Student: How can a small binder grip a surface where greasy side chains sit beside acidic ones and exposed backbone? The target is the bacterial addiction module toxin RelE: MLLCIIARQLKIGKIGGTYTLMYEIEYTPQAIEDLQFFRKNDQKQILDNIEIQLQYEPTVETRNRKQMRPNDLAAWELRIGKFRILYNVDEVVLIVEVQRIGEKQGNAFLFRGQQEDV

The starting binder is a 67-residue minibinder: NILPNGLSEAEYEEARKKRRAKRLKIRPLQEAFMRVMEALESGKISIKQAERAGMAILKAVQAIKAQ

Backbone model:
Amino acid sequence: MLLCIIARQLKIGKIGGTYTLMYEIEYTPQAIEDLQFFRKNDQKQILDNIEIQLQYEPTVETRNRKQMRPNDLAAWELRIGKFRILYNVDEVVLIVEVQRIGEKQGNAFLFRGQQEDV
Amino acid sequence: NILPNGLSEAEYEEARKKRRAKRLKIRPLQEAFMRVMEALESGKISIKQAERAGMAILKAVQAIKAQ
Repeated sequence: MLLCIIARQLKIGKIGGTYTLMYEIEYTPQAIEDLQFFRKNDQKQILDNIEIQLQYEPTVETRNRKQMRPNDLAAWELRIGKFRILYNVDEVVLIVEVQRIGEKQGNAFLFRGQQEDV
Repeated sequence: NILPNGLSEAEYEEARKKRRAKRLKIRPLQEAFMRVMEALESGKISIKQAERAGMAILKAVQAIKAQ
């Protein structure tokens, strides 16, 4: 019980029987403005899923986490339904930096209704 | 928690540097706790030894966060 409390306070989780460090998630000012474009319940869904899916192993590809082709925005993409979360990872300090929050419509990424070529 | 709105780019970058500096200091302590837990689970130390080491580590981390 005490050791579990200490692990939680130290941001240490256990995945597959192995202790691992949680990444801290940061949002750029631009990402915060992007997020405000969406309805409040969508904002909550987006933030909750970012926390769930990026705190551990954010550079391991899954169905929802993909490495992006070279671009000026970010190296990684998280998919949450129609929403798209562009992020970078600093593996030295264990930080996920969310760069942009948008949505996919057809083949286009939209950020605050503006199409970006990613 | 929602991050603060309205930070200038310079204010964001300065805060970012401070957070990263603290994370660098904290990481060796987090790794030390993981080694404490591995030693406990392999039977090399007792629960009381692990609790004493864990509390000392947590106190050190809290001091860094308060800087």

Tutor: It has to cover the hydrophobic patches while giving nearby polar groups suitable partners. All structures here are modeled, so every effect on binding is a prediction. We compare each design with the reference, the best one so far.

Student: What about R19E/M55V? In the binder's first helix, Arg19 forms a salt bridge with target Glu26; in its second, Met55 rests on target Leu2 and Ile6.

Tutor: The design scores level with the starting reference, which stays. Both new side chains only graze those partners, so neither original contact seems essential.

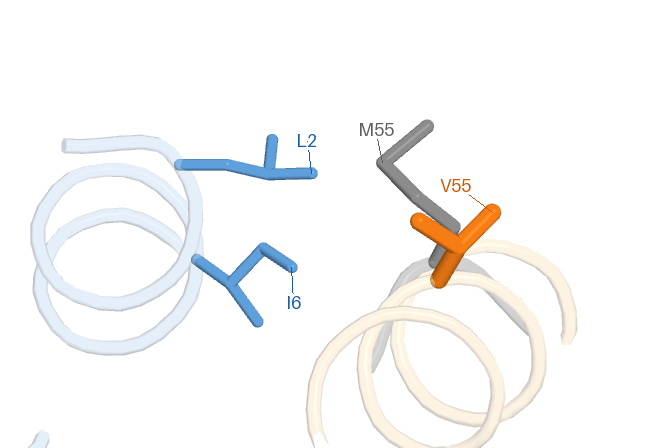
M55V beside target Leu2 and Ile6, with the old side chain gray, the new one orange and target residues blue. Throughout, dashed lines are the polar contacts of just the one model drawn; the text goes by what most predictions agree on, which may be fewer bonds.

Student: And R20I/F33I? Binder Arg20 pairs with target Glu26 and Asp90 and touches Val93 and Ile95. Binder Phe33 nestles among target Leu3, Ile6, Ala7, Leu10 and Ile12.

Tutor: It scores below the reference. Ile20 keeps only target Ile95, and Ile33 misses target Leu3 and Ala7. Lost salt bridges, a less filled hydrophobic patch, or both could be responsible.

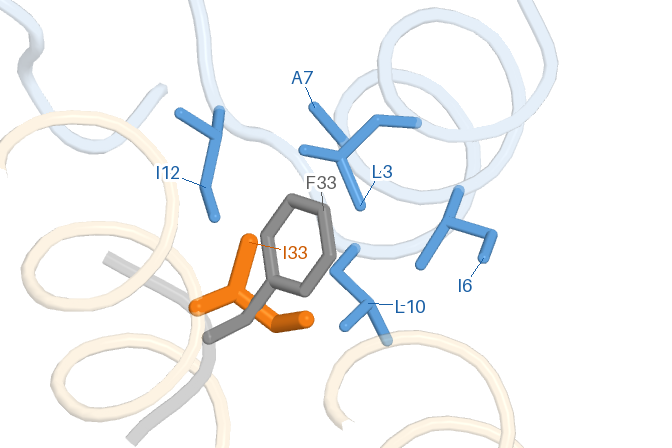
F33I among target Leu3, Ile6, Ala7, Leu10 and Ile12.

Student: How does P4G/M34V fare? Pro4, in the binder's opening loop, brushes target Ile32, while binder Met34 covers target Ile12, Tyr19 and Leu21.

Tutor: This one scores above the reference and replaces it. Gly4 has no consistent partner here, and Val34 retains only target Ile12 and Tyr19, so the contacts don't explain the gain. Glycine may free the loop's backbone, but neither substitution can be credited alone.

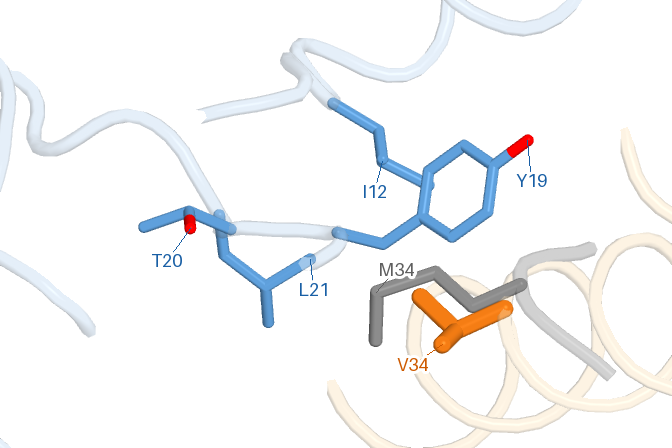
M34V near target Ile12, Tyr19 and Leu21.

Student: From there, what does R23Q/Q30M do? Binder Arg23 pairs with target Glu24, lies along Val93, Leu94 and Ile95, and hydrogen-bonds to the backbone of the first two. Binder Gln30 bonds to target Leu10's backbone and touches Leu21.

Tutor: It scores above the reference, so both substitutions carry forward with P4G/M34V. Gln23 gives up the salt bridge but keeps the bond to target Val93 and contact with Ile95. Met30 reaches target Ile12, Leu21 and Leu94. A flexible, nonpolar chain plausibly suits that cluster, though either change could contribute.

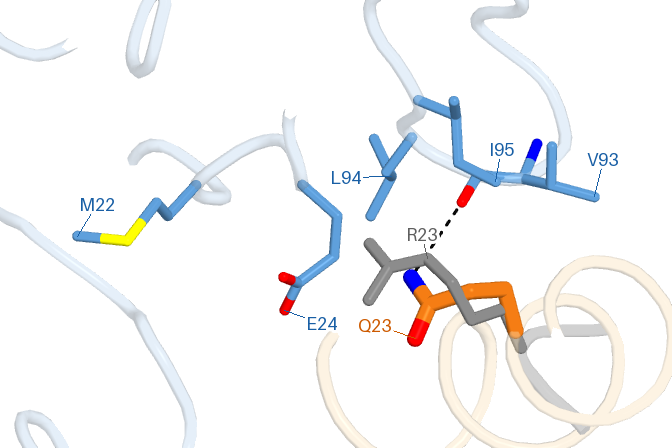
R23Q beside target Glu24, Val93, Leu94 and Ile95.

Student: Next is I2L/R20Y. Binder Ile2 touches target Tyr27, Ile32 and Leu47, and binder Arg20 now contacts target Glu26 and Ile95.

Tutor: The scores are about even, and the reference stands. Binder Leu2 loses target Leu47, while Tyr20 lies against target Asp90, Val93 and Ile95. The ring's broad contact may offset the missing salt bridge.

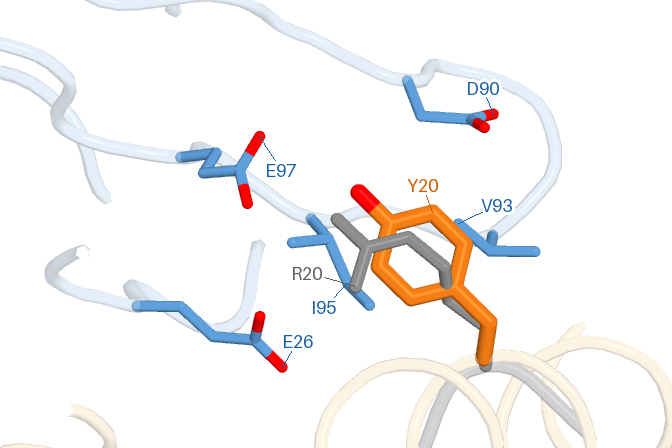
R20Y near target Glu26, Asp90, Val93 and Ile95.

Student: What of R27L/F33N? Binder Arg27 leans on target Leu21 and Leu94 and hydrogen-bonds to the backbone of Glu91 and Val92. Binder Phe33 still occupies its hydrophobic patch.

Tutor: That pair scores below the reference. Leu27 touches target Val93 and Leu94 but cannot donate side-chain hydrogen bonds, and Asn33 reaches only target Leu10 and Ile12. As with isoleucine, a smaller residue at binder position 33 probably leaves the patch underfilled, although the two losses cannot be separated.

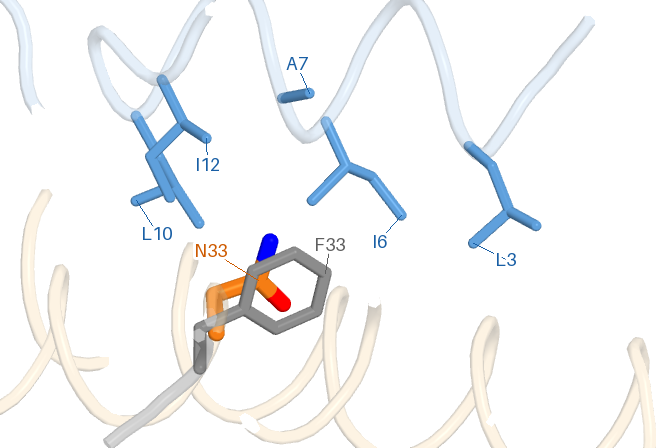
F33N among target Leu3, Ile6, Ala7, Leu10 and Ile12.

Student: Suppose the substitutions are N5E/R20Y. Binder Asn5 skims target Ile32, and Arg20 has its salt bridge to target Glu26.

Tutor: There is no real change, so neither is kept. Glu5 stays peripheral, and Tyr20 again meets target Asp90, Val93 and Ile95. Binder position 20 apparently can do without a positive charge.

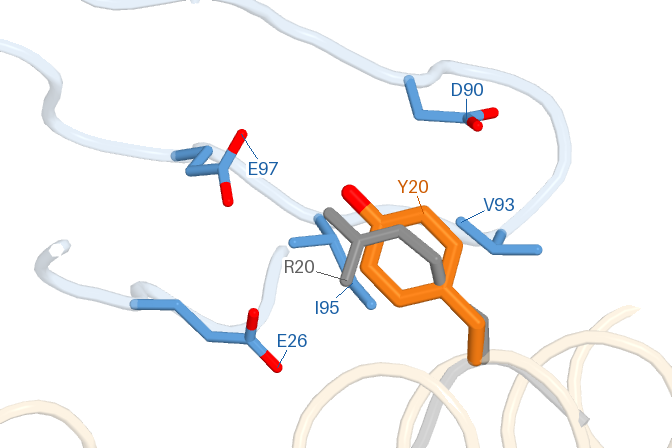
R20Y with target Glu26, Asp90, Val93 and Ile95.

Student: And L7Y/E41D? Binder Leu7 hardly reaches target Pro29. Binder Glu41 pairs with target Lys14 and both touches and hydrogen-bonds to Tyr19.

Tutor: It scores alongside the reference, which remains. Asp41 preserves those interactions, suggesting that either acid serves. Tyr7 bonds to target Tyr27's backbone and touches Pro29 and Ile32, without a net predicted benefit.

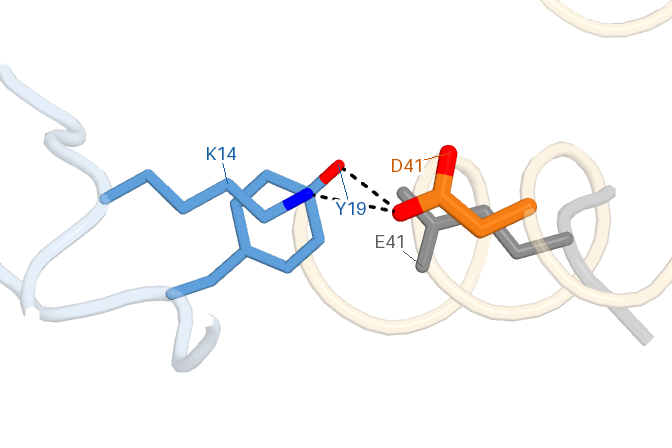
E41D beside target Lys14 and Tyr19.

Student: What happens with G4R/A50I? In this reference, binder Gly4 makes a backbone-to-backbone hydrogen bond with target Tyr27. Binder Ala50 touches target Leu3.

Tutor: The design scores far below the reference. Arg4 loses that bond and finds no stable partner, while Ile50 still meets target Leu3. The loop may need glycine's freedom to approach the strand, though extra bulk at binder position 50 could also hurt.

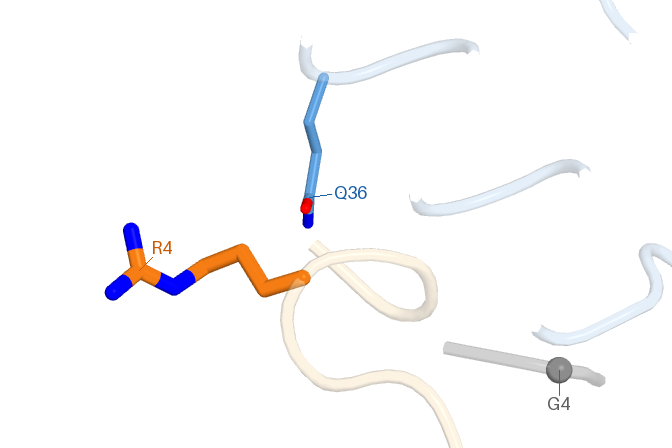
G4R near target Gln36, with the old binder overlaid on the new pose.

Student: How about N5E/A15Y? Binder Asn5 has only its faint contact with target Ile32, and binder Ala15 has no lasting partner.

Tutor: The result is roughly a tie, leaving the reference in place. Glu5 now rests against target Ile32 and Tyr15 against target Glu26. These contacts at the rim seem to add little.

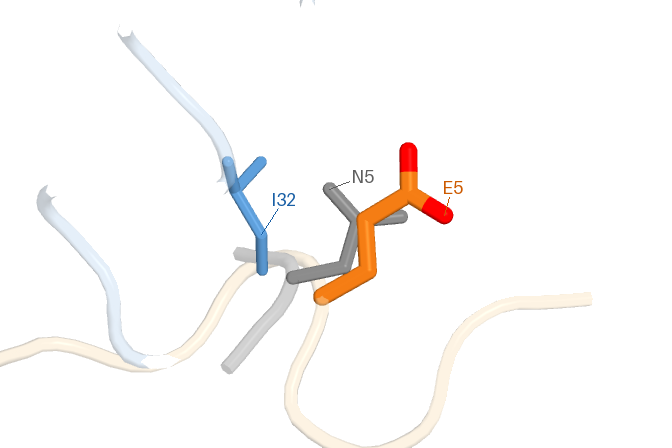
N5E next to target Ile32.

Student: Then L7I/R16H? Binder Leu7 grazes target Pro29, and binder Arg16 forms a salt bridge with target Glu97.

Tutor: It scores about the same, and the reference holds. Ile7 remains marginal. His16 hydrogen-bonds to target Glu26 and touches Ile95, while binder Arg20 loses both of those partners. The acidic patch seems to accept different arrangements.

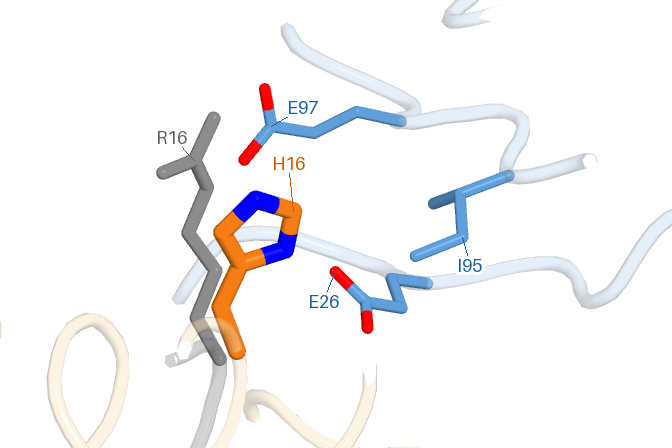
R16H near target Glu26, Ile95 and Glu97.

Student: What about Q23E/V61Y? Binder Gln23 bonds to target Val93's backbone and touches Ile95; binder Val61 contacts target Leu10.

Tutor: This scores below the reference. Tyr61 keeps target Leu10 and adds a bond to Gln9's backbone. Glu23, however, loses its bond and sits near the like-charged target Glu24. Repulsion and the loss of a donor are the likelier causes, though tyrosine isn't cleared.

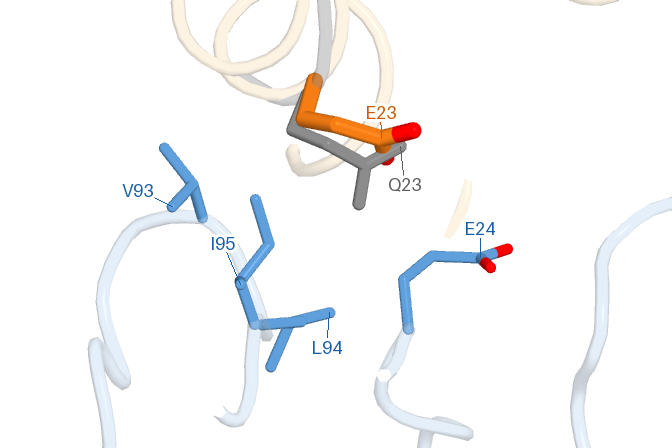
Q23E beside target Glu24, Val93 and Ile95.

Student: And R19K/R27F? Binder Arg19 now bridges target Glu24 and Glu26 and touches Ile95. Binder Arg27 bonds to the backbone of target Glu91 and Val92.

Tutor: The reference scores above this design. Lys19 retains only target Glu24. Phe27 still covers target Leu21 and Leu94 but makes neither hydrogen bond. Since binder position 19 tolerated glutamate earlier, I suspect the loss of Arg27 more.

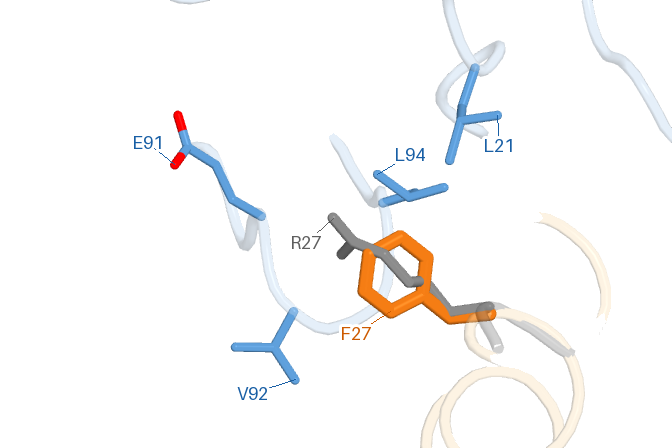
R27F near target Leu21, Glu91, Val92 and Leu94.

Student: Where does Q23L/M30F land? Binder Gln23 has its bond to target Val93, and binder Met30 spans target Ile12, Leu21 and Leu94.

Tutor: Far below the reference. Leu23 touches target Val93 and Ile95 without the hydrogen bond, and Phe30 keeps only target Leu21. Leucine may leave a backbone group unsatisfied, and a rigid ring may fit poorly where methionine can bend.

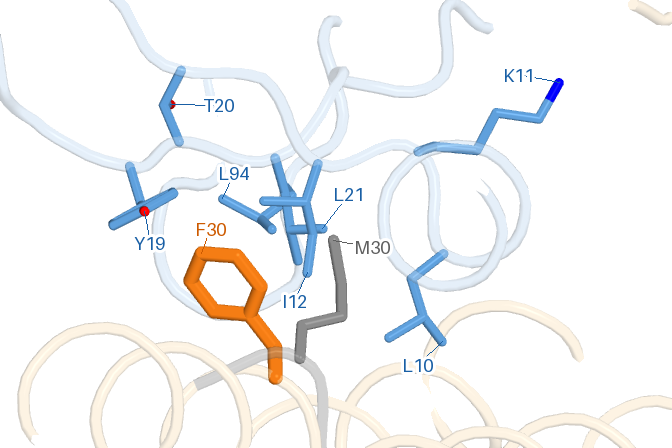
M30F among target Ile12, Leu21 and Leu94.

Student: What does G4V/R27M give? Binder Gly4 bonds to target Tyr27's backbone, and binder Arg27 to that of target Glu91 and Val92.

Tutor: It scores below the reference. Val4 makes no persistent contact, and Met27 touches target Val92 and Leu94 without hydrogen bonding. Both changes remove backbone bonds, echoing the other replacements of these residues, so either could explain the drop.

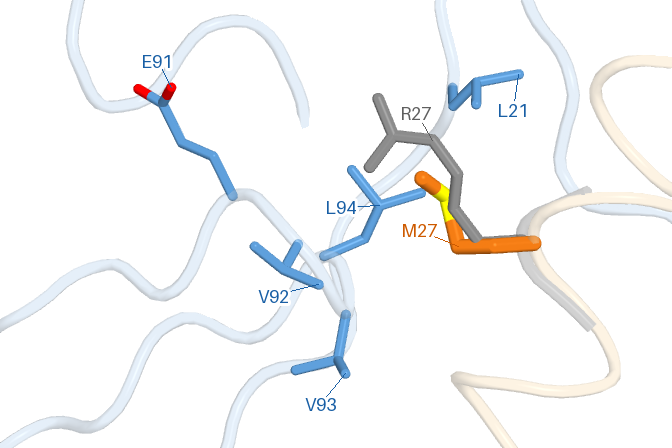
R27M near target Leu21, Glu91, Val92 and Leu94.

Student: And N5P/S8Y? In the binder's loop, Asn5 brushes target Ile32 and Ser8 brushes target Pro29.

Tutor: It scores on a par with the reference and isn't adopted. Pro5 has no regular partner, while Tyr8 settles against target Pro29. These loop positions appear permissive.

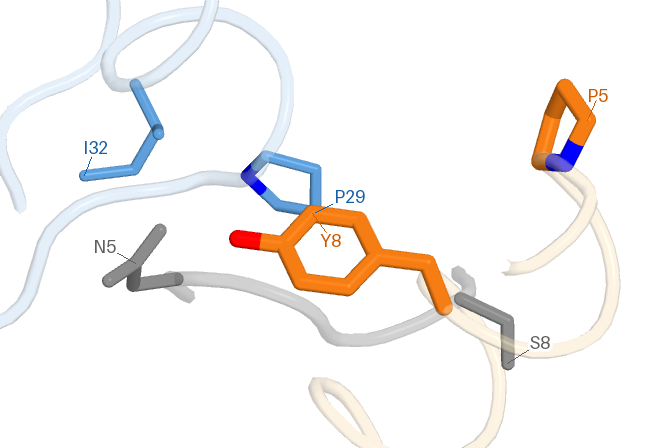
S8Y and N5P near target Pro29 and Ile32.

Student: Which design comes out best overall?

Tutor: The one carrying P4G/R23Q/Q30M/M34V, which scores far above the start and has a confidently predicted interface. Its sequence is: NILGNGLSEAEYEEARKKRRAKQLKIRPLMEAFVRVMEALESGKISIKQAERAGMAILKAVQAIKAQ

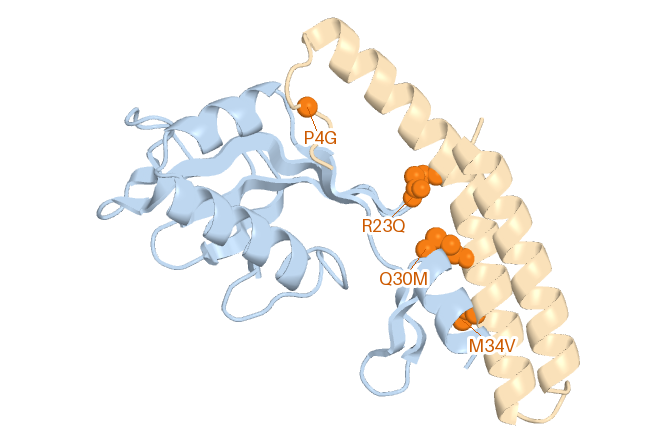
The final complex, with the target pale blue, the binder pale orange and side chains that differ from the start as orange spheres.

Student: So what does this target want from a binder?

Tutor: The predictions favor a well-fitted hydrophobic core with hydrogen bonds to the target's backbone beside it, though paired substitutions leave individual roles uncertain. In the core, they favor a large aromatic at binder position 33 against the target's first helix, flexible methionine at 30, and compact valine at 34 beside target Ile12 and Tyr19.

For the backbone bonds, they favor binder Gly4 against target Tyr27, a neutral donor such as Gln23 at target Val93, and Arg27 reaching target Glu91 and Val92. Either acid works at binder position 41, facing target Lys14. The salt bridges from binder positions 16, 19 and 20 look more negotiable, and added rim contacts bring little.

The models argue against a side chain at binder position 4, an acid or leucine at 23, a purely nonpolar residue at 27, a bulky ring at 30, and a smaller residue at 33.